Scientist: The target is the flagellar hook-basal body complex protein FliE from Acidaminobacter: MKINPGLPLLTPLSNQATKPEAGTESFSAMLKSQLQKVEQSQIKADALTQEMMTGGKVELHEVLIATEEARLMLELTMQVRNKVMEAYKEMMNMQL

The starting antibody Fv is: VH: EVQLVESGGGLVKPGGSLKLSCAASGFTFGLYSMSWVRQTPEKRLEWVAMIKVLGDDTYYPDSVKGRFTISRDNAKNTLYLQMSSLRSEDTAMYYCARVSAFGSLQYWGQGTLVTVSA VL: DIQMTQSPASQSASLGESVTITCLASQTIIFYLAWYQQKPGKSPQLLIYAADLLADGVPSRFSGSGSGTKFSFKISSLQAEDFVSYYCQQSFDTPWTFGGGTKLEIK

Predicted starting complex, target first:
């Protein structure tokens, strides 16, 4: 399990998951932060591409790595976003 | 500097077809989803289409689905909108826009006018 | 489809005043709400995204707030160039939809 880089936050966050509204807002705040990181990765890839195209000291492999990182981060974040949207839609249908 | 320049608008009769183009520059085109948005003569903004970075996923509202096709050529940094079976209610200024990860429309072109009239 | 109800449709105000524009979503859109400014004869420009984040280069007198279904957009200390049109837009689910717009007029 390489996705656990240290002690998991299972205790405080897990214990607070009893209130859907509170957990929903905490999760949406984390999603918003992750979307901002996607934007930053796209900006980084754009900047490296532009630097290489204008003769800067940026190698092709650096541009390709940054571009692939931005694309993968977007893909993974969108999968999480889609599950959040599905959860909200299910909550709306249950309340109706 | 990010630039989006639409072209291909004009006057067309109902039932006709028209293809819009949007030339993009100042950013890595293949990293971003792209969208078409139109503004009616009544100044209402309507989303028309969205296409993901590789061109493999496309999205439309029911009002244009089956009649409009969004496409992109990442090698030419160009976005397209093929419109067919045009109706008078399709009369609008058509804008090309770059889509953020939030689905916000970060940069817009100047627009190209499409008029559908008998 | 998510309907966006924007109010008011028009608003008169004087230089230096503050105004608030509201958008109501027919269902929750979390924070997937953007605000645009449109000057006459020009294309829309993004001001606020994700409900409360200021787009690059936008003056700090513009701000946004809200989450879920009710969102507010505020202009503090109105300047002459601010008397134009404003639109909200949701991007939570397709079809993406816009509010009906607000025309801000100088009194």
């Amino acid at each position: 399990m390489k996705i656990n880089p240290g002690l998991p936050l299972l205790t405080p966050l897990s214990n607070q998951a009893t209130k859907p509204e509170a957990g929903t807002e905490s999760f949406s705040a984390m999603l918003k932060s992750q979307l901002q990181k996607v934007e930053q990765s796209q900006i980084k890839a754009d900047a490296l591409t532009q630097e290489m195209m204008t003769g800067g000291k940026v190698e092709l492999h650096e541009v390709l790595i940054a571009t692939e990182e931005a694309r993968l981060m977007l893909e993974l974040t969108m999968q999480v976003r889609n599950k959040v949207m599905e959860a909200y839609k299910e909550m709306m249908n249950m309340q109706l | 500097e990010v630039q989006l320049v639409e072209s291909g608008g004009g006057l067309v009769k109902p039932g006709g077809s028209l293809k819009l183009s949007c030339a993009a520059s100042g950013f890595t085109f293949g990293l971003y989803s792209m969208s078409w948005v139109r503004q009616t003569p009544e100044k209402r903004l309507e989303w028309v289409a969205m296409i993901k970075v590789l061109g493999d996923d496309t999205y439309y509202p029911d009002s244009v689905k089956g009649r409009f096709t969004i496409s992109r050529d990442n090698a030419k940094n160009t976005l397209y909108l093929q419109m067919s079976s045009l109706r008078s209610e399709d009369t609008a200024m058509y804008y090309c826009a770059r889509v953020s990860a939030f689905g916000s429309l970060q940069y817009w072109g100047q627009g190209t006018l499409v008029t559908v009239s008998a | 489809d998510i309907q966006m109800t924007q109010s008011p449709a028009s608003q008169s105000a004087s230089l230096g005043e503050s105004v608030t524009i509201t958008c109501l979503a027919s269902q929750t859109i979390i924070f997937y709400l953007a605000w645009y400014q449109q000057k006459p004869g020009k294309s829309p420009q993004l001001l606020i995204y994700a409900a409360d984040l200021l787009a690059d280069g936008v003056p700090s007198r513009f701000s946004g707030s809200g989450s879920g279904t009710k969102f507010s957009f505020k202009i503090s200390s109105l300047q002459a160039e601010d008397f134009v049109s404003y639109y909200c837009q949701q991007s939570f689910d397709t079809p993406w939809t816009f509010g009906g717009g607000t025309k801000l007029e100088i009194k």

Where do they meet?

Colleague: On a helical surface of the target, where hydrophobic Leu35, Val38, Met85 and Tyr88 lie among charged Lys32, Glu39, Asp46, Arg81 and Lys89. Numbering is sequential along each chain, and antibody residues are marked heavy or light. All structures and binding outcomes here are computed estimates, and none has been measured.

Scientist: What happens with heavy Tyr32Ala, light Phe31Tyr and light Leu53Val?

Colleague: That candidate is a much poorer predicted binder. Heavy Ala32 gives up tyrosine's packing on target Gln42 and hydrogen bond to Asp46. Light Tyr31 gains backbone hydrogen bonds but leaves target Leu31 and Leu35, while light Val53 only grazes Lys32 and Gln36. Any of these losses could matter.

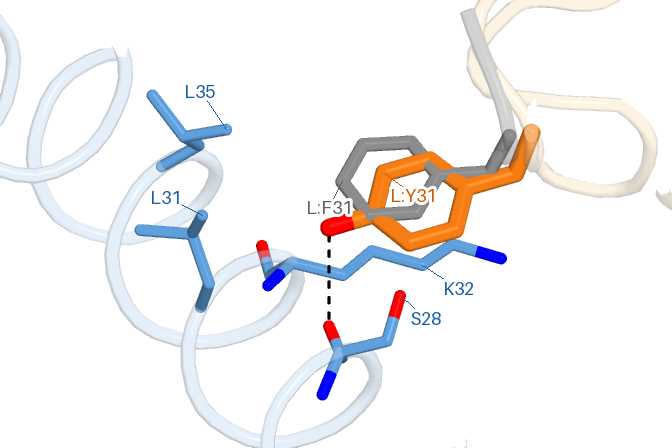
Light Phe31Tyr, old side chain gray and new orange, is shown with target Ser28, Leu31, Lys32 and Leu35 in blue. Throughout, dashed lines are the polar contacts of just the one model drawn; the text counts only contacts that most of the models share.

Scientist: And light Asp52Leu with light Leu53Trp?

Colleague: They come out far behind in the prediction. Leucine cannot make light Asp52's salt bridge to target Lys32, but the candidate has no reliable pose, so its contacts cannot explain the result.

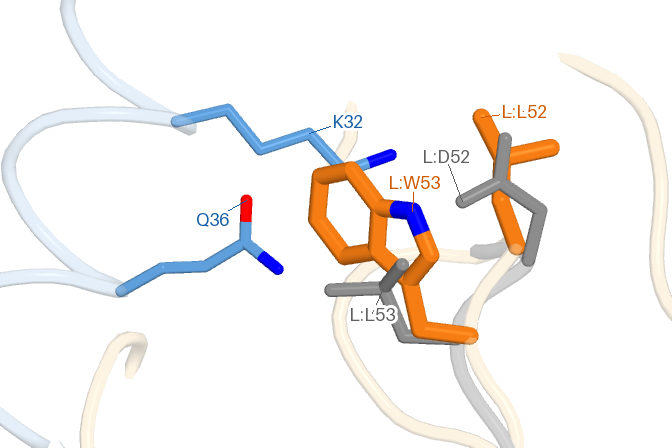
Light Asp52Leu and Leu53Trp, overlaid on the parent's pose, are shown with target Lys32 and Gln36.

Scientist: What about heavy Thr28Ile with light Tyr32Ala?

Colleague: The pair is expected to enhance affinity and becomes the parent. In CDR-H1, isoleucine trades threonine's side-chain hydrogen bond to target Asp46 for packing on Ala45, Asp46 and Thr49, keeping the backbone bond. Light Ala32 drops tyrosine's contacts with target Leu35 and Arg81, while heavy Leu31 gains Ala70 and Arg71. The added packing may outweigh the losses, though neither replacement is isolated.

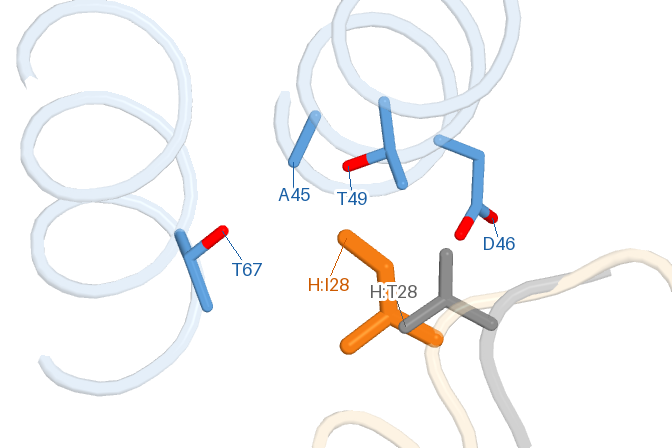
Heavy Thr28Ile is shown with target Ala45, Asp46, Thr49 and Thr67.

Scientist: How do heavy Leu31Ile and heavy Ser100Gly fare?

Colleague: They are predicted to be tolerated, with no gain, so the parent stays. Heavy Ile31 keeps target Gln42 and Thr67 but loses Ala70 and Arg71, suggesting those two contacts are dispensable. Heavy Ser100 only brushes target Glu39, so glycine has little to forfeit.

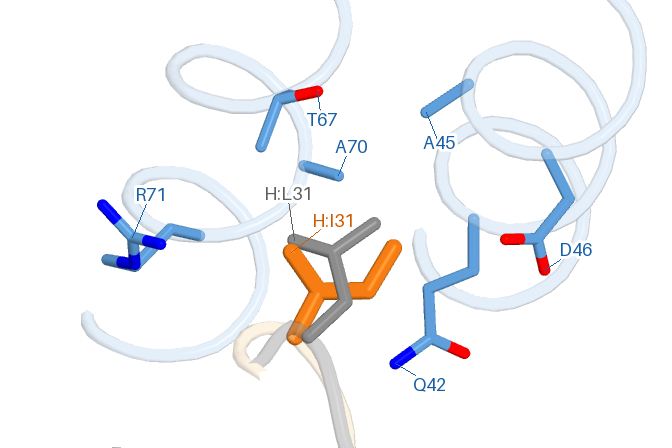
Heavy Leu31Ile is shown with target Gln42, Thr67, Ala70 and Arg71.

Scientist: Suppose we take heavy Val53Lys and light Tyr49Arg.

Colleague: That is expected to hurt. In the framework, light Arg49 turns tyrosine's hydrogen bond to target Glu39 into a salt bridge. Heavy Lys53 packs on target Leu74, which valine hardly reaches, and on Arg71. Like-charge repulsion there might offset the gains, but the contacts alone don't explain the decline.

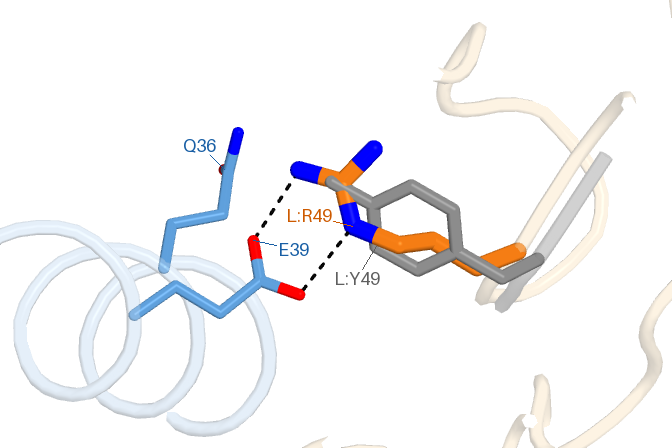
Light Tyr49Arg is shown with target Gln36 and Glu39.

Scientist: What of heavy Ala101Leu, light Ile30Phe and light Phe92Lys?

Colleague: Together they are predicted to be very damaging. Heavy Leu101 adds target Leu35 and Leu74 to its Val38 contact, and light Phe30 adds Met85 to Tyr88. However, light Lys92 loses phenylalanine's packing on target Met85 and Lys89 and the backbone hydrogen bond to Arg81. A positive charge probably suits those basic neighbours badly.

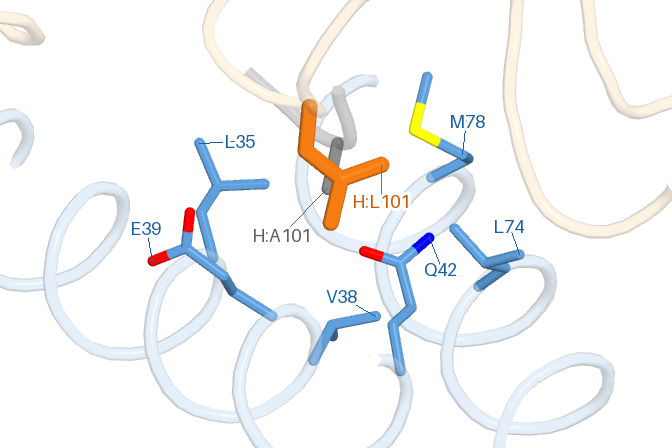
Heavy Ala101Leu is shown with target Leu35, Val38 and Leu74.

Scientist: And heavy Phe102Val with light Phe31His?

Colleague: Predicted affinity falls sharply. In CDR-H3, heavy Phe102 spans target Lys32, Leu35, Gln36 and Glu39, whereas valine reaches only Leu35. Light His31 hydrogen-bonds to target Ser28 but loses Leu35, so the polar gain seems insufficient to replace the packing.

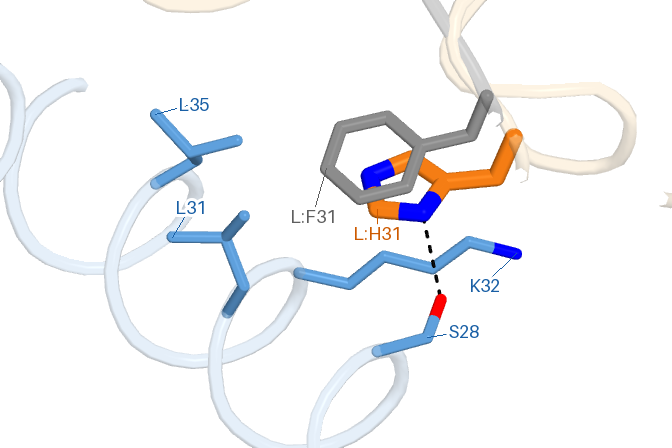
Light Phe31His is shown with target Ser28, Leu31, Lys32 and Leu35.

Scientist: How about heavy Ile28Tyr, heavy Phe102Ile and light Leu53Thr?

Colleague: This candidate falls far behind in the prediction. Heavy Tyr28 keeps the backbone bond to target Asp46 but exchanges isoleucine's packing for Thr67. Heavy Ile102 holds only target Leu35, and light Thr53 loses Lys32 and scarcely meets Gln36.

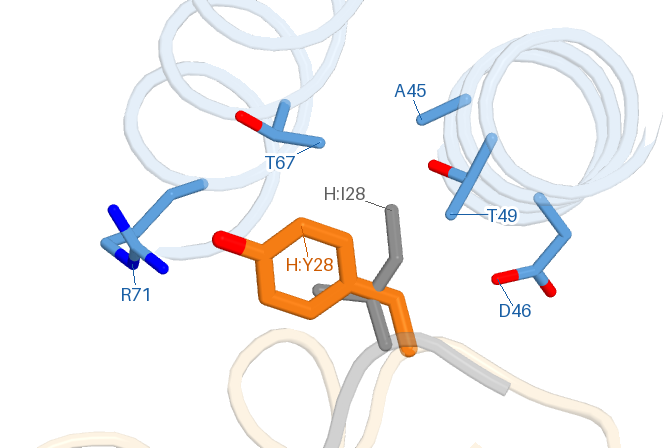
Heavy Ile28Tyr is shown with target Ala45, Asp46, Thr49 and Thr67.

Scientist: What do light Ile30Tyr and light Phe31Ile do?

Colleague: They are expected to reduce affinity greatly. In CDR-L1, light Tyr30 spreads from target Tyr88 onto Ser28, Leu31, Val84 and Met85. But light Ile31 leaves target Leu31 and Leu35, and light Ala50 loses its backbone bond to Lys32. Extra contact at one position apparently doesn't repair the losses nearby.

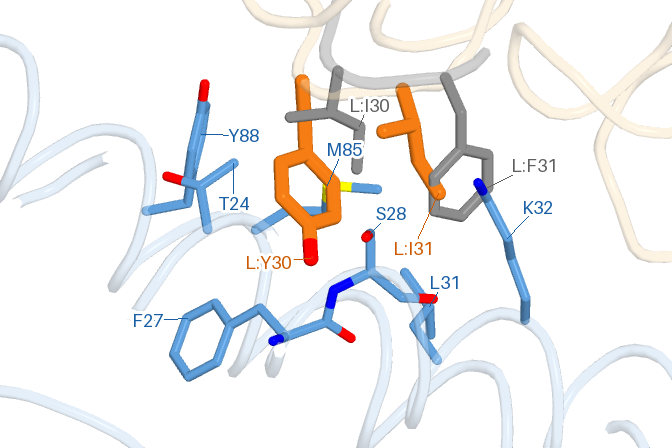
Light Ile30Tyr and Phe31Ile are shown with target Ser28, Leu31, Lys32, Met85 and Tyr88.

Scientist: And heavy Phe102Leu with light Leu53Phe?

Colleague: They make a far poorer predicted binder. Light Phe53 preserves packing on target Lys32 and Gln36, but heavy Leu102 retains just Leu35, as valine and isoleucine do. That suggests the position needs a ring's breadth as well as hydrophobicity.

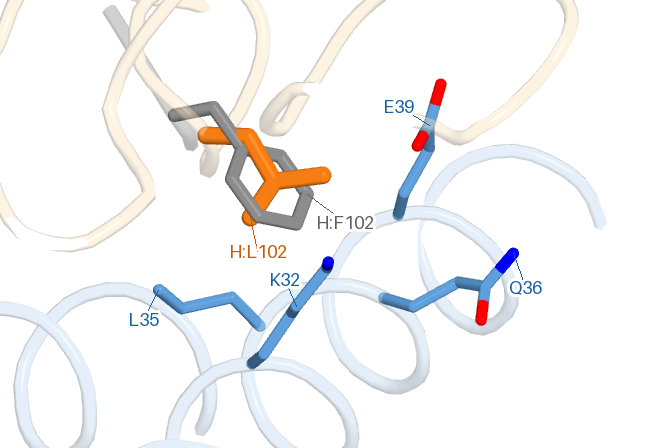
Heavy Phe102Leu is shown with target Lys32, Leu35, Gln36 and Glu39.

Scientist: What about heavy Ala101Val, Phe102Tyr and Gln106Asp?

Colleague: The trio is expected to hurt. Heavy Tyr102 loses target Lys32 but keeps its other packing and hydrogen-bonds to Gln36 and Glu39. Heavy Val101 adds target Leu35. Heavy Asp106 loses glutamine's faint contact with target Glu39, perhaps through repulsion, and light Phe92 loses its bond to Arg81. The cause remains uncertain.

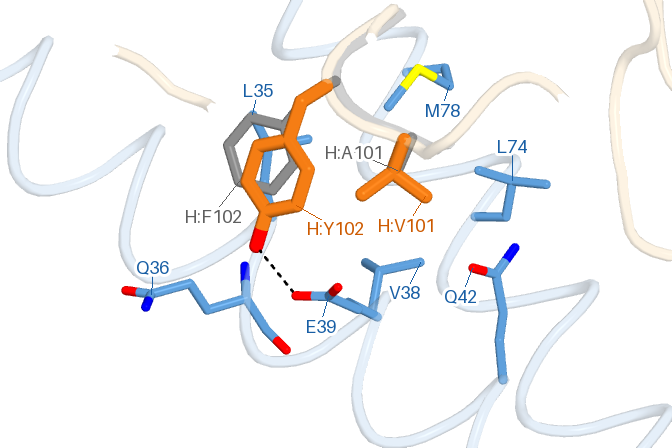
Heavy Ala101Val and Phe102Tyr are shown with target Leu35, Gln36, Val38 and Glu39.

Scientist: And heavy Ile28Tyr with light Leu53Gln?

Colleague: That is predicted to be severely damaging. Heavy Tyr28 again abandons target Ala45 and Thr49 for Thr67, while light Gln53 loses Lys32 and only skims Gln36. Both sites seem to prefer close nonpolar packing, though their shares of the loss are unknown.

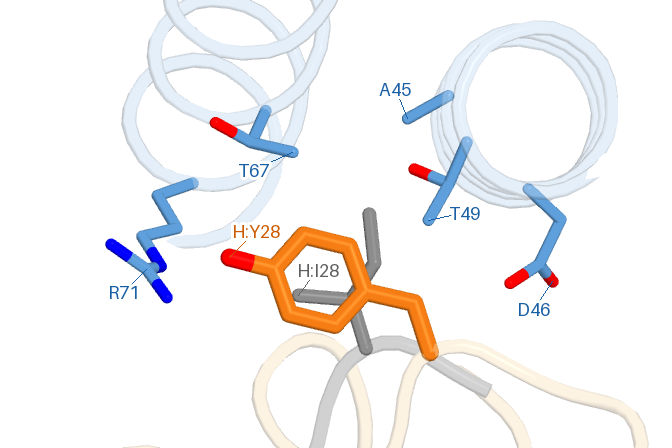
Heavy Ile28Tyr is shown with target Ala45, Asp46, Thr49, Thr67 and Arg71.

Scientist: How do light Phe31Trp and light Ala50Asp compare?

Colleague: They come out far behind in the prediction, which the local contacts don't explain. Light Trp31 keeps phenylalanine's partners and hydrogen-bonds to target Ser28, and light Asp50 keeps the backbone bond to Lys32. Heavy Phe102 loses target Lys32 and Glu39, so the added bulk may shift the fit.

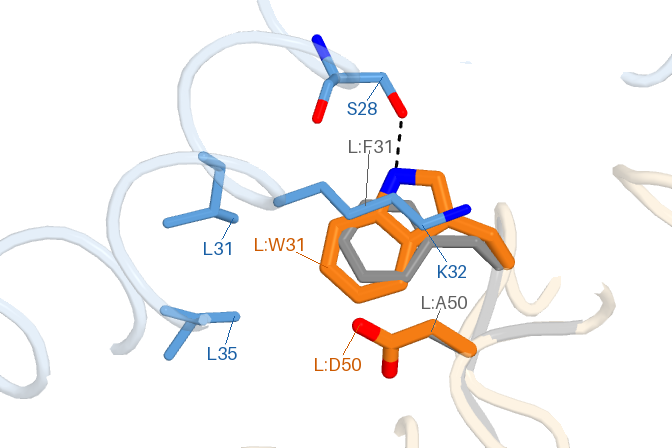
Light Phe31Trp and Ala50Asp are shown with target Ser28, Leu31, Lys32 and Leu35, with the parent overlaid on the new pose.

Scientist: What about heavy Ser100Arg, light Thr28Asp and light Phe31Asp?

Colleague: Predicted binding is about level, and the parent stays. Heavy Arg100 packs on target Leu35 and forms a salt bridge with Glu39. Light Asp31 trades most of the ring's packing for a hydrogen bond to target Ser28 and a salt bridge to Lys32. Light Asp28 leaves target Met92 to hydrogen-bond with Tyr88, and heavy Phe102 shifts toward Met78. Complementary charges may compensate for the missing ring.

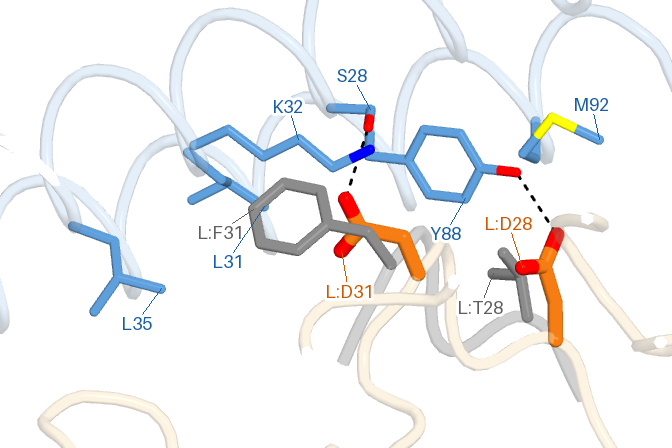
Light Phe31Asp and Thr28Asp are shown with target Ser28, Lys32, Tyr88 and Met92.

Scientist: And light Ile30Met, Leu53Trp and Asp93Glu?

Colleague: This is a better predicted binder and becomes the parent. Flexible light Met30 extends from target Tyr88 to Ser28 and Met85. Light Trp53 keeps target Lys32 and Gln36, light Glu93 keeps the Lys89 salt bridge, and heavy Gln106 gains a hydrogen bond to Glu39. No replacement earns sole credit, but tryptophan's showing here suggests that Asp52Leu caused the earlier pair's trouble.

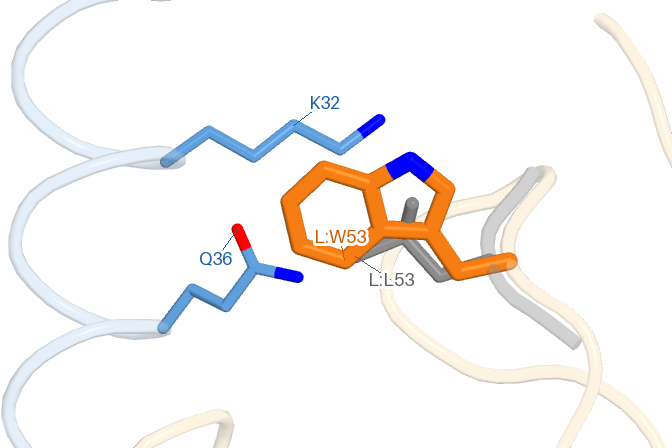
Light Leu53Trp is shown with target Lys32 and Gln36.

Scientist: Which design is best overall?

Colleague: That last candidate, a much better predicted binder than the start, with a confidently modelled interface. It carries heavy Thr28Ile and light Ile30Met, Tyr32Ala, Leu53Trp and Asp93Glu: VH: EVQLVESGGGLVKPGGSLKLSCAASGFIFGLYSMSWVRQTPEKRLEWVAMIKVLGDDTYYPDSVKGRFTISRDNAKNTLYLQMSSLRSEDTAMYYCARVSAFGSLQYWGQGTLVTVSA VL: DIQMTQSPASQSASLGESVTITCLASQTIMFALAWYQQKPGKSPQLLIYAADWLADGVPSRFSGSGSGTKFSFKISSLQAEDFVSYYCQQSFETPWTFGGGTKLEIK

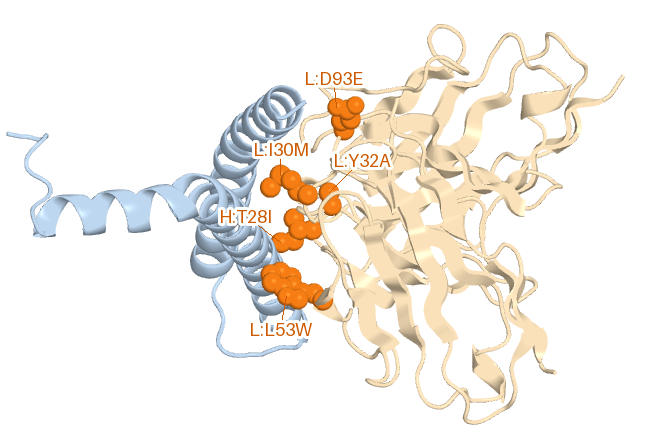
The final complex shows the target in pale blue, the antibody in pale orange and the replaced side chains as orange spheres.

Scientist: So what does this target want?

Colleague: The predictions favor phenylalanine at heavy 102 and light 31, around target Leu35, and at light 92, against Met85. They favor isoleucine at heavy 28 beside target Ala45 and Thr49, tyrosine at heavy 32 by Asp46, methionine at light 30 on Tyr88, and a large hydrophobic side chain at light 53. Acids at light 52 and 93 complement target Lys32 and Lys89.

Since replacements always come in groups, individual preferences are inferences. Still, the predictions argue against aliphatic residues at heavy 102, tyrosine at heavy 28, lysine at light 92, small or polar residues at light 53, and losing the acid at light 52. Light Phe31 is replaced without predicted cost only by aspartate, alongside other new charges.